Mutations at the interface of a nanobody and a regulatory protein

The starting design was a 117-residue nanobody modelled against a largely helical site on a regulatory protein. All structures and effects on binding described here were computed, and none was measured.

Target sequence: MTEPMPEDFEALVRDEPAGSKMELRLWLRLLSVSNLVSAEIRRRLRAEFDVTLPRFDVLAQLNREPDGLRLGDLSRRMMVSNGNITGLIDRLVEEGLVVRKVDPNDRRAATVRLSRAGATMFRIMASAHEAWIHELFGDLSKRQVAGLLDELETLKRSVAGVVHATEADRS

Starting nanobody: QVQLQESGGGLVQAGGSLRLSCKASGIFSRFNLLTWYRQAPGKERELVALIFGRRVEATVDSVKGRFTISRDNVQNTVYLEMNNLKPEDTAVYYCNARDSDRAREYWGQGTQVTVSS

A model of the two together, with the target as the first chain:
Amino acid sequence: MTEPMPEDFEALVRDEPAGSKMELRLWLRLLSVSNLVSAEIRRRLRAEFDVTLPRFDVLAQLNREPDGLRLGDLSRRMMVSNGNITGLIDRLVEEGLVVRKVDPNDRRAATVRLSRAGATMFRIMASAHEAWIHELFGDLSKRQVAGLLDELETLKRSVAGVVHATEADRS
Amino acid sequence: QVQLQESGGGLVQAGGSLRLSCKASGIFSRFNLLTWYRQAPGKERELVALIFGRRVEATVDSVKGRFTISRDNVQNTVYLEMNNLKPEDTAVYYCNARDSDRAREYWGQGTQVTVSS
Repeated sequence: MTEPMPEDFEALVRDEPAGSKMELRLWLRLLSVSNLVSAEIRRRLRAEFDVTLPRFDVLAQLNREPDGLRLGDLSRRMMVSNGNITGLIDRLVEEGLVVRKVDPNDRRAATVRLSRAGATMFRIMASAHEAWIHELFGDLSKRQVAGLLDELETLKRSVAGVVHATEADRS
Repeated sequence: QVQLQESGGGLVQAGGSLRLSCKASGIFSRFNLLTWYRQAPGKERELVALIFGRRVEATVDSVKGRFTISRDNVQNTVYLEMNNLKPEDTAVYYCNARDSDRAREYWGQGTQVTVSS
């Protein structure tokens, strides 16, 4: 059974005049594309590997840090509550994909890393994930992808600049 | 008490094939992670292949395309089919089964694979 298609956020501006509210339209399009990609990635992870997206993301973060991460650092990278990350890690440890080294003074100071099985599982999932992204963006030329990367970098700098200026005014 | 028994090892010439079996004495469907490891003399034990959950299978890069792992839940057996064997594959091969719900992990005693040049 496939998941329903996610809501099209661009429908929120469907009745507006053409060419109006272009920055809002851009934002809503980014949201819509992100939701489409995420929904399909989540569906394929479940179908091919029986793995949820948060579990895949934990494995990805730990793969970048072979020596391990403290739970607090992992939670911060994942932008999730500490309680949510603890439960997710507990399951991964039980399943043999993650190894926990406990700090004798503080359980929250424990370091977690991929097991050998976890690293092997992540490698096959990461390879599949890369192939899925290639397929999903397959109608774009290399030039189109490069152009989007450039424009999104400009957008990222613009947003960061405004946010920084706003924080400076409040101090 | 679950016991694992490996079989199918032996001496084979380079380029040859072997099929290892690991039979469990208990209910095999309880295991969420099934792995084959190997240990050459003087070296650390290394992961070779795994099955996670019901059907996610993986091998390490050094044996990719040559080794295949599979399971038979009716026979309570996990297999390692090894093709195009190389002298570097010479080792004692161990199976491991993990029951995450009971926090139990089981090891076999190992089977020797020797690949001659």

Residues are numbered sequentially along each chain, without an antibody numbering scheme. The nanobody's CDR2 lay across a hydrophobic surface, with L50, F52, V56 and A58 together covering target F49, L97, A117, T120, M121 and I124. Binder R55 hydrogen-bonded to the backbone of target A47. CDR1 and CDR3 met the target segment from V93 to G96 through N32, L33, R98 and S100. Further along the site, binder R45 and L47 touched target R116, while binder T59 and D61 engaged target R123. Each design was made from the best one so far, called the parent, and compared with it. All mutations were in the nanobody.

Design 1. F52N+S100R was predicted to be strongly deleterious. In the parent, F52 of CDR2 rested on target E95, L97 and M121, and S100 of CDR3 lay against target E94 and E95. The mutant could not be placed with confidence, so its contacts were unknown. A small polar asparagine would cover the leucine and methionine poorly, and arginine, despite its complementary charge, may have been too large for the serine's place. The starting design remained the parent.

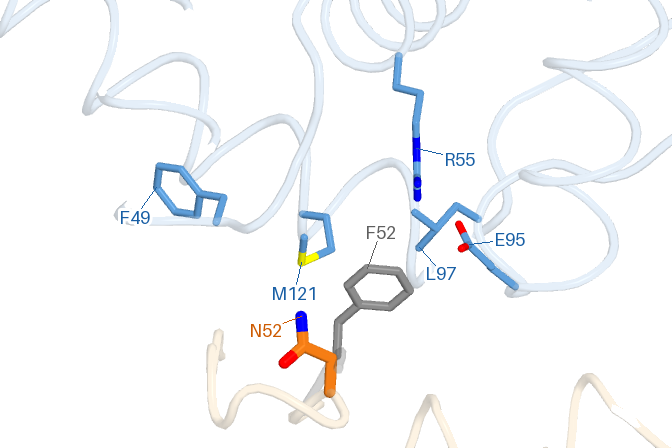
F52N laid onto the parent's pose near target F49, R55, E95, L97 and M121, with the old side chain in gray, the new one in orange and target residues in blue. The close-ups each come from a single predicted structure, whose polar contacts are dashed; the description keeps to bonds found in a majority of the models.

Design 2. For R55G+S100I, predicted affinity was far lower. Binder R55, in CDR2, had hydrogen-bonded to the backbone of target A47, and no reliable complex emerged after the change. Glycine left no side chain to reach that helix, while isoleucine brought a branched hydrocarbon to a position beside two target glutamates. Either could have been responsible, and neither was kept.

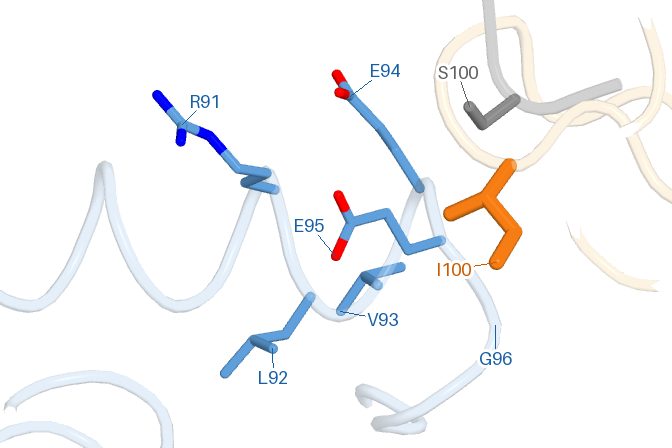
S100I laid onto the parent's pose beside the target segment from R91 to G96.

Design 3. F52D+E57R was predicted to diminish binding sharply. The pose became uncertain, and the pair was dropped. Aspartate replaced the ring that had covered target L97 and M121 with a negative charge close to target E95, which was a plausible source of the loss. Binder E57 had only grazed target I124, but an effect of reversing its charge could not be excluded.

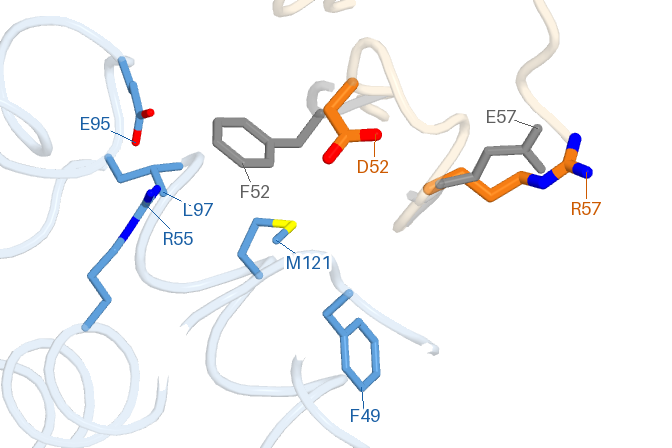
F52D+E57R laid onto the parent's pose, with target F49, R55, E95, L97 and M121.

Design 4. F52Y+R98K was expected to reduce affinity. Y52 kept the phenylalanine's contacts, reached target V51 and added a hydrogen bond to target E95. In CDR3, however, R98 had hydrogen-bonded to the backbone of target V93 and E94, whereas K98 merely lay against E95 and G96. Arginine's broad guanidinium group can bridge neighbouring carbonyls more readily than lysine's single amino group. Losing those bonds may have outweighed any gain at position 52, and the parent was retained.

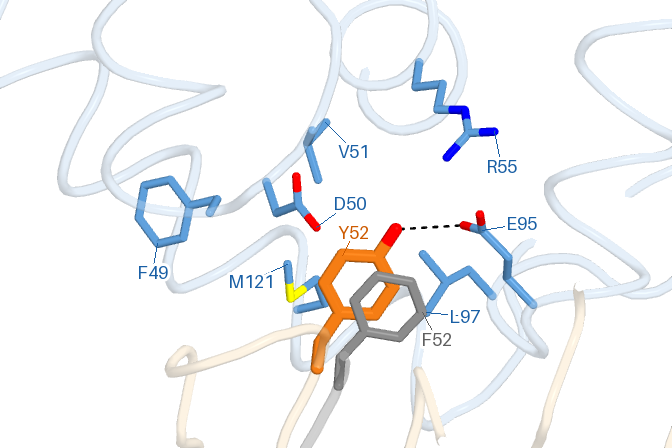
F52Y among target F49, D50, V51, R55, E95, L97 and M121.

Design 5. Predicted affinity was much lower with R55W+A58W. These CDR2 mutations replaced the arginine that bonded to target A47 and the alanine that sat against target I124. The model gave no dependable placement. Two rigid indole rings may have been more than the interface could accommodate, particularly where a methyl group had been enough to touch the target. Both were discarded.

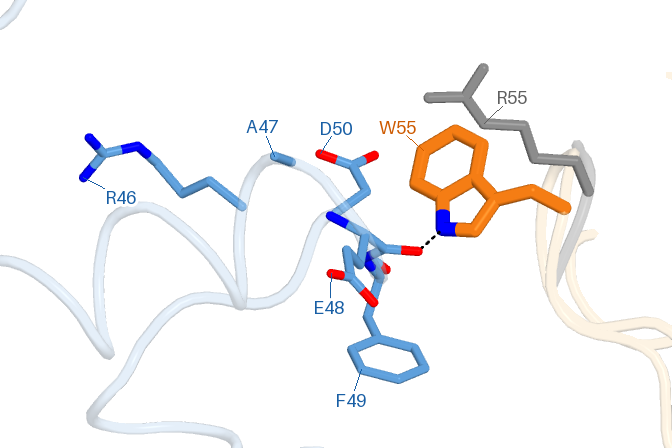
R55W beside target R46, A47, E48, F49 and D50.

Design 6. F52Y+V56I was predicted to boost binding. Y52 still rested on target E95, L97 and M121, and now formed hydrogen bonds with E95 and the target's own R55. I56 kept the valine's contacts with target F49 and M121 and extended to M125. Binder R55 also settled against target E48 and F49, and binder N32 against E95, although L33, L47 and L50 each gave up some packing. Both mutations appeared to preserve a hydrophobic fit while adding to it, though their contributions were not separated. The result also pointed to R98K as the likelier liability in design 4. Design 6 became the parent.

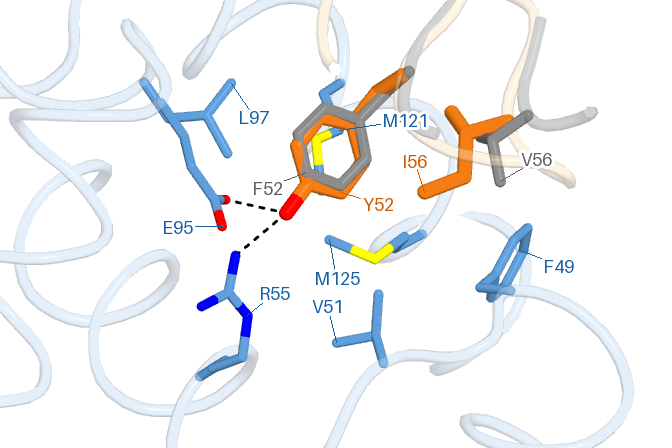
F52Y+V56I with target F49, V51, R55, E95, L97, M121 and M125.

Design 7. N32H+S100N was predicted to be highly deleterious. N32 of CDR1 had packed against target E95 and hydrogen-bonded to its backbone, with binder S100 touching the same glutamate. No trustworthy pose was obtained. Both replacements were polar but larger than the originals, suggesting that space or bonding geometry around target E94 and E95 was restrictive. The parent was unchanged.

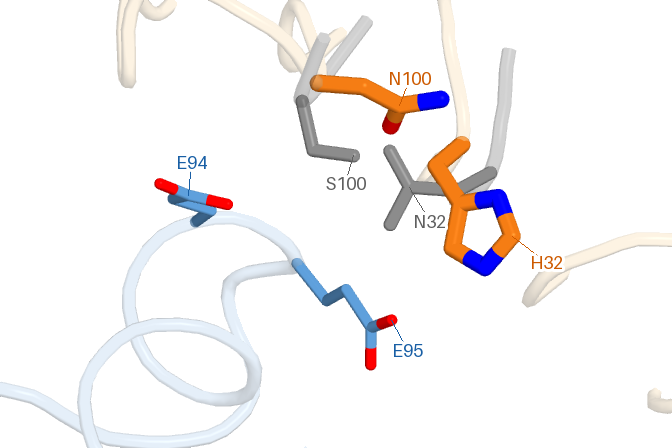
N32H+S100N next to target E94 and E95.

Design 8. With Y52F+T59A, predicted affinity was lower. Removing the tyrosine hydroxyl left the ring's packing intact but eliminated the hydrogen bonds to target R55 and E95. In CDR2, T59 had bonded to target R123 through its backbone, whereas A59 scarcely reached it; since alanine has the same backbone, this probably reflected a local shift. Binder I56 lost target M125 and binder N32 lost its packing on E95, while binder R98 gained a bond to the backbone of E94. The result was consistent with a useful hydroxyl at position 52, although T59A may have shared the cost. Design 6 remained the parent.

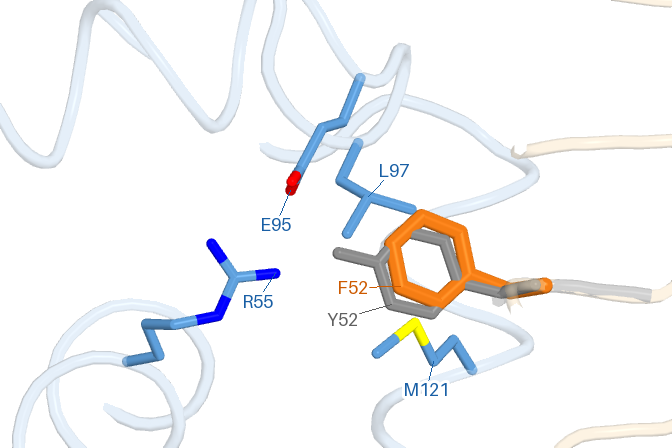
Y52F with target R55, E95, L97 and M121.

Design 9. I56L+A58I was expected to reduce affinity severely. I56 had fitted against target F49, M121 and M125, and A58 against I124. Although both replacements were hydrophobic, the complex could no longer be modelled with confidence. Leucine branches at a different carbon from isoleucine and may have fitted less well, or the added bulk at position 58 may have held CDR2 away from the helix. Neither was carried forward.

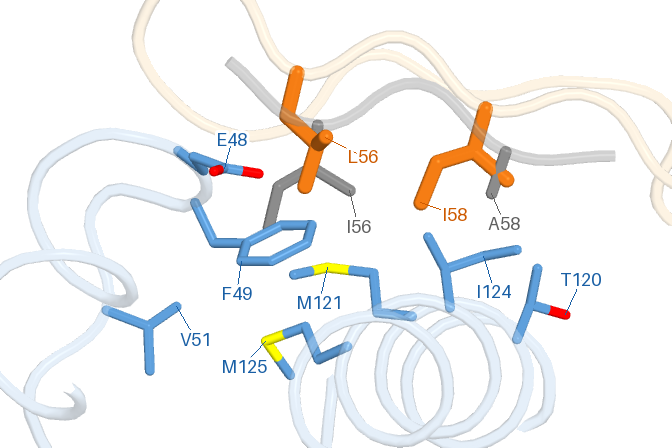
I56L+A58I with target E48, F49, V51, T120, M121, I124 and M125.

Design 10. R55Y+S100D was predicted to diminish binding greatly. Binder R55 had lain along target E48 and F49 while bonding to the backbone of A47, and the mutant had no well-defined pose. Tyrosine removed a flexible positive side chain near E48, and aspartate placed a negative charge beside target E94 and E95. Both changes were plausibly unfavorable on these acidic surfaces, and the pair was set aside.

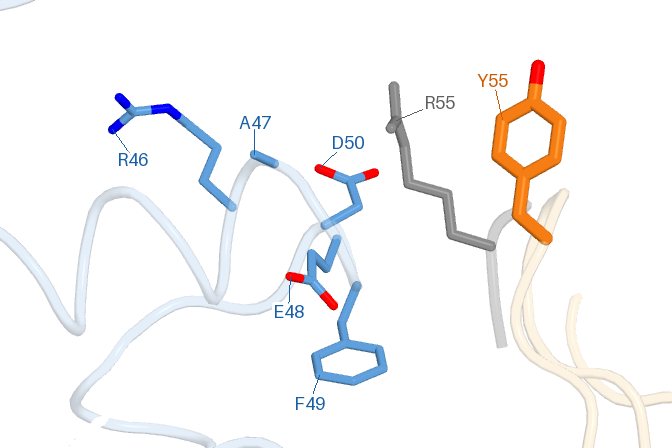
R55Y laid onto the parent's pose beside target R46, A47, E48, F49 and D50.

Design 11. R55K+A58G was predicted to be beneficial. K55 preserved the hydrogen bond to the backbone of target A47 and the packing on E48 and F49, so lysine appeared to supply the reach and charge that arginine had provided. G58 only brushed target I124. Elsewhere, binder L47 regained target A117, and binder R98 bonded to the backbone of E94. Removing the methyl group may have let the nanobody settle differently, in keeping with the poor results of designs with large residues at position 58, but neither mutation was tested alone. Design 11 became the parent.

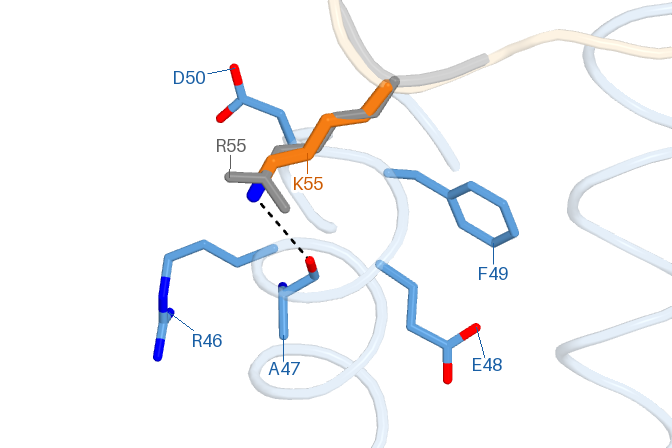
R55K beside target R46, A47, E48, F49 and D50.

Design 12. Predicted affinity was far lower for L50N+E57D. L50 of CDR2 had covered target A117, T120 and M121, whereas E57 had made only marginal contact with I124. The mutant's position on the target was unresolved. Putting a polar amide against a mostly nonpolar helix face was the more obvious explanation, though the shorter acid at position 57 could have contributed. The parent was kept.

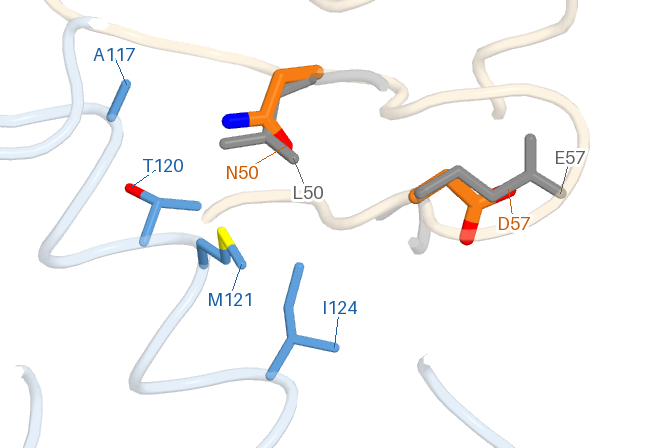
L50N+E57D laid onto the parent's pose, with target A117, T120, M121 and I124.

Design 13. F28I+F31I was predicted to be neutral. Neither CDR1 position touched the target consistently, as phenylalanine or as isoleucine. Binder L33 gained contact with target G96, while binder L47 and R98 lost packing on A117 and E95, respectively. The two rings thus seemed dispensable for the modelled interface, but replacing them offered no advantage, and the mutations were not adopted.

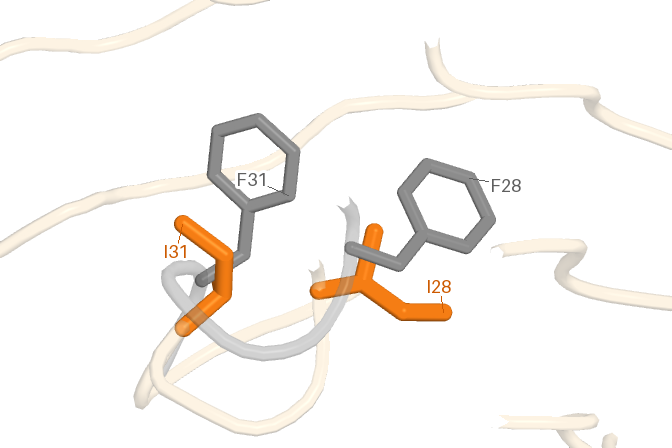
F28I+F31I, with no target residue close enough to be drawn.

Design 14. R30S+E57T left predicted affinity essentially unchanged. Position 30 in CDR1 had no persistent contact before or after, and T57 skimmed target I124 much as the glutamate had. Binder R98 added a bond to the backbone of target V93 without evident benefit. Removing these two peripheral charges appeared to matter little, and design 11 remained the parent.

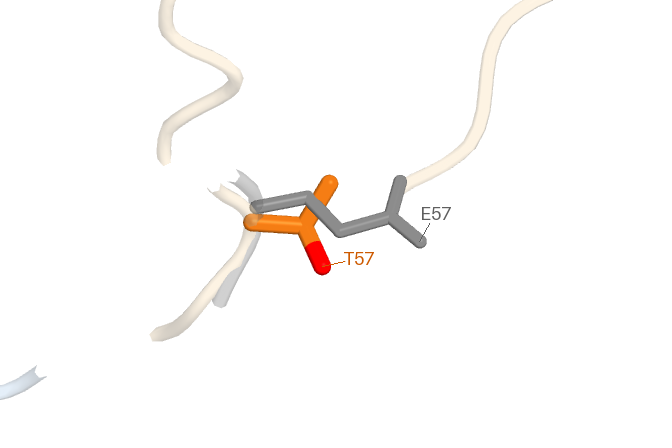
E57T, with no target residue near enough to appear.

Design 15. F31I+E57T was expected neither to enhance nor to reduce affinity. I31 stayed clear of the target, and T57 remained at the fringe of target I124. Binder R54 formed a salt bridge with target D50 and binder R98 bonded to the V93 backbone, but binder N32 lost its hold on E95 and S100 its packing on E94. These indirect gains and losses may have offset one another. The parent stood.

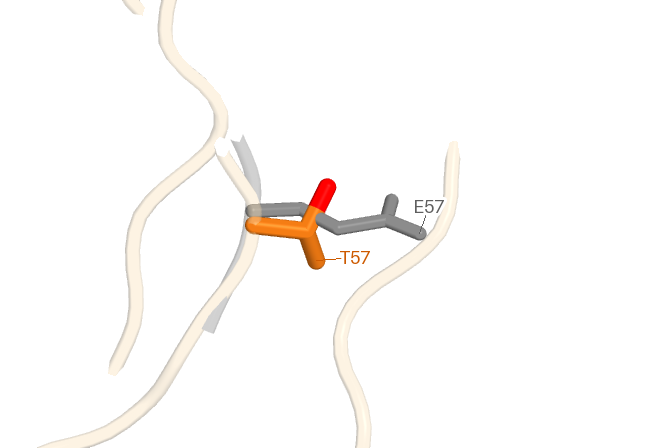
E57T, shown without target residues because none lay close enough.

Design 16. For E57T+R104K, the predicted effect was neutral. Position 104 in CDR3 had no stable target contact with either basic residue, and T57 again hardly touched target I124. The bond from binder R98 to the V93 backbone reappeared. Unlike position 98, position 104 had no bonds to the target for lysine to lose, which probably explained its tolerance. Neither mutation was kept.

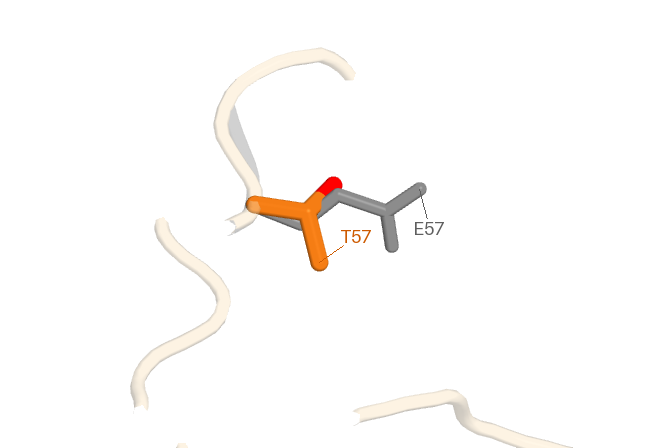
E57T, with no target residue within drawing range.

Design 17. S29E+E57T was predicted to make no appreciable difference to binding. The new CDR1 glutamate, like the serine, found no steady partner on the target, and T57 stayed marginal to target I124. Binder N32 lost its packing on target E95. The added charge apparently lay too far from the interface to matter, and the parent was retained.

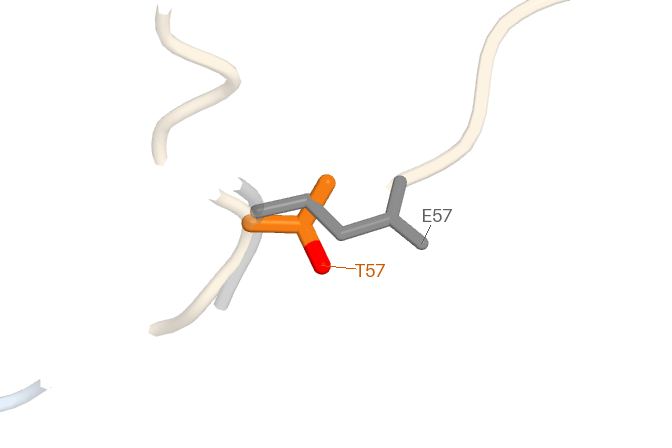
E57T, with no neighbouring target residue to display.

The best design overall was design 11, which carried F52Y+R55K+V56I+A58G, all in CDR2. Its predicted affinity was higher than that of the starting design, and its interface was modelled with moderate confidence. That model also included a salt bridge between binder D101 and target R91.

Final nanobody: QVQLQESGGGLVQAGGSLRLSCKASGIFSRFNLLTWYRQAPGKERELVALIYGRKIEGTVDSVKGRFTISRDNVQNTVYLEMNNLKPEDTAVYYCNARDSDRAREYWGQGTQVTVSS

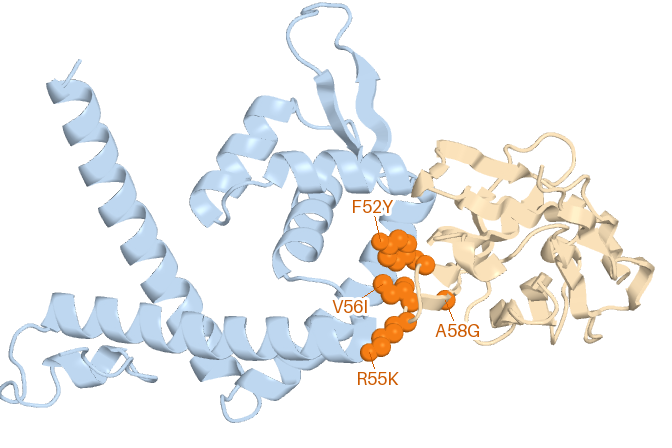
The whole final complex, with the target in pale blue, the nanobody in pale orange and the side chains that differ from the start as orange spheres.

The predictions favored a closely fitted hydrophobic center with polar contacts at its edges, although every preference was inferred from paired mutations. On the nanobody, this meant leucine at position 50 against target A117, T120 and M121, and isoleucine at 56 against target F49, M121 and M125. At 52 they favored tyrosine, whose ring covered target L97 and M121 while its hydroxyl reached target R55 and E95. Position 55 suited a long, flexible, positive side chain directed toward target A47 and E48, and position 58 suited glycine or alanine beside target I124. Along target V93 to G96, the predictions favored keeping binder N32, R98 and the small S100; every design that replaced one of them fared worse.

By the same predictions, the changes to avoid were small polar or acidic residues in the hydrophobic center, glycine or aromatic rings at binder position 55, bulk at 58, lysine at 98 and larger or charged residues at 100. Binder positions 28 to 31 and 104, along with threonine at 57, tolerated the substitutions tried but offered no predicted gain.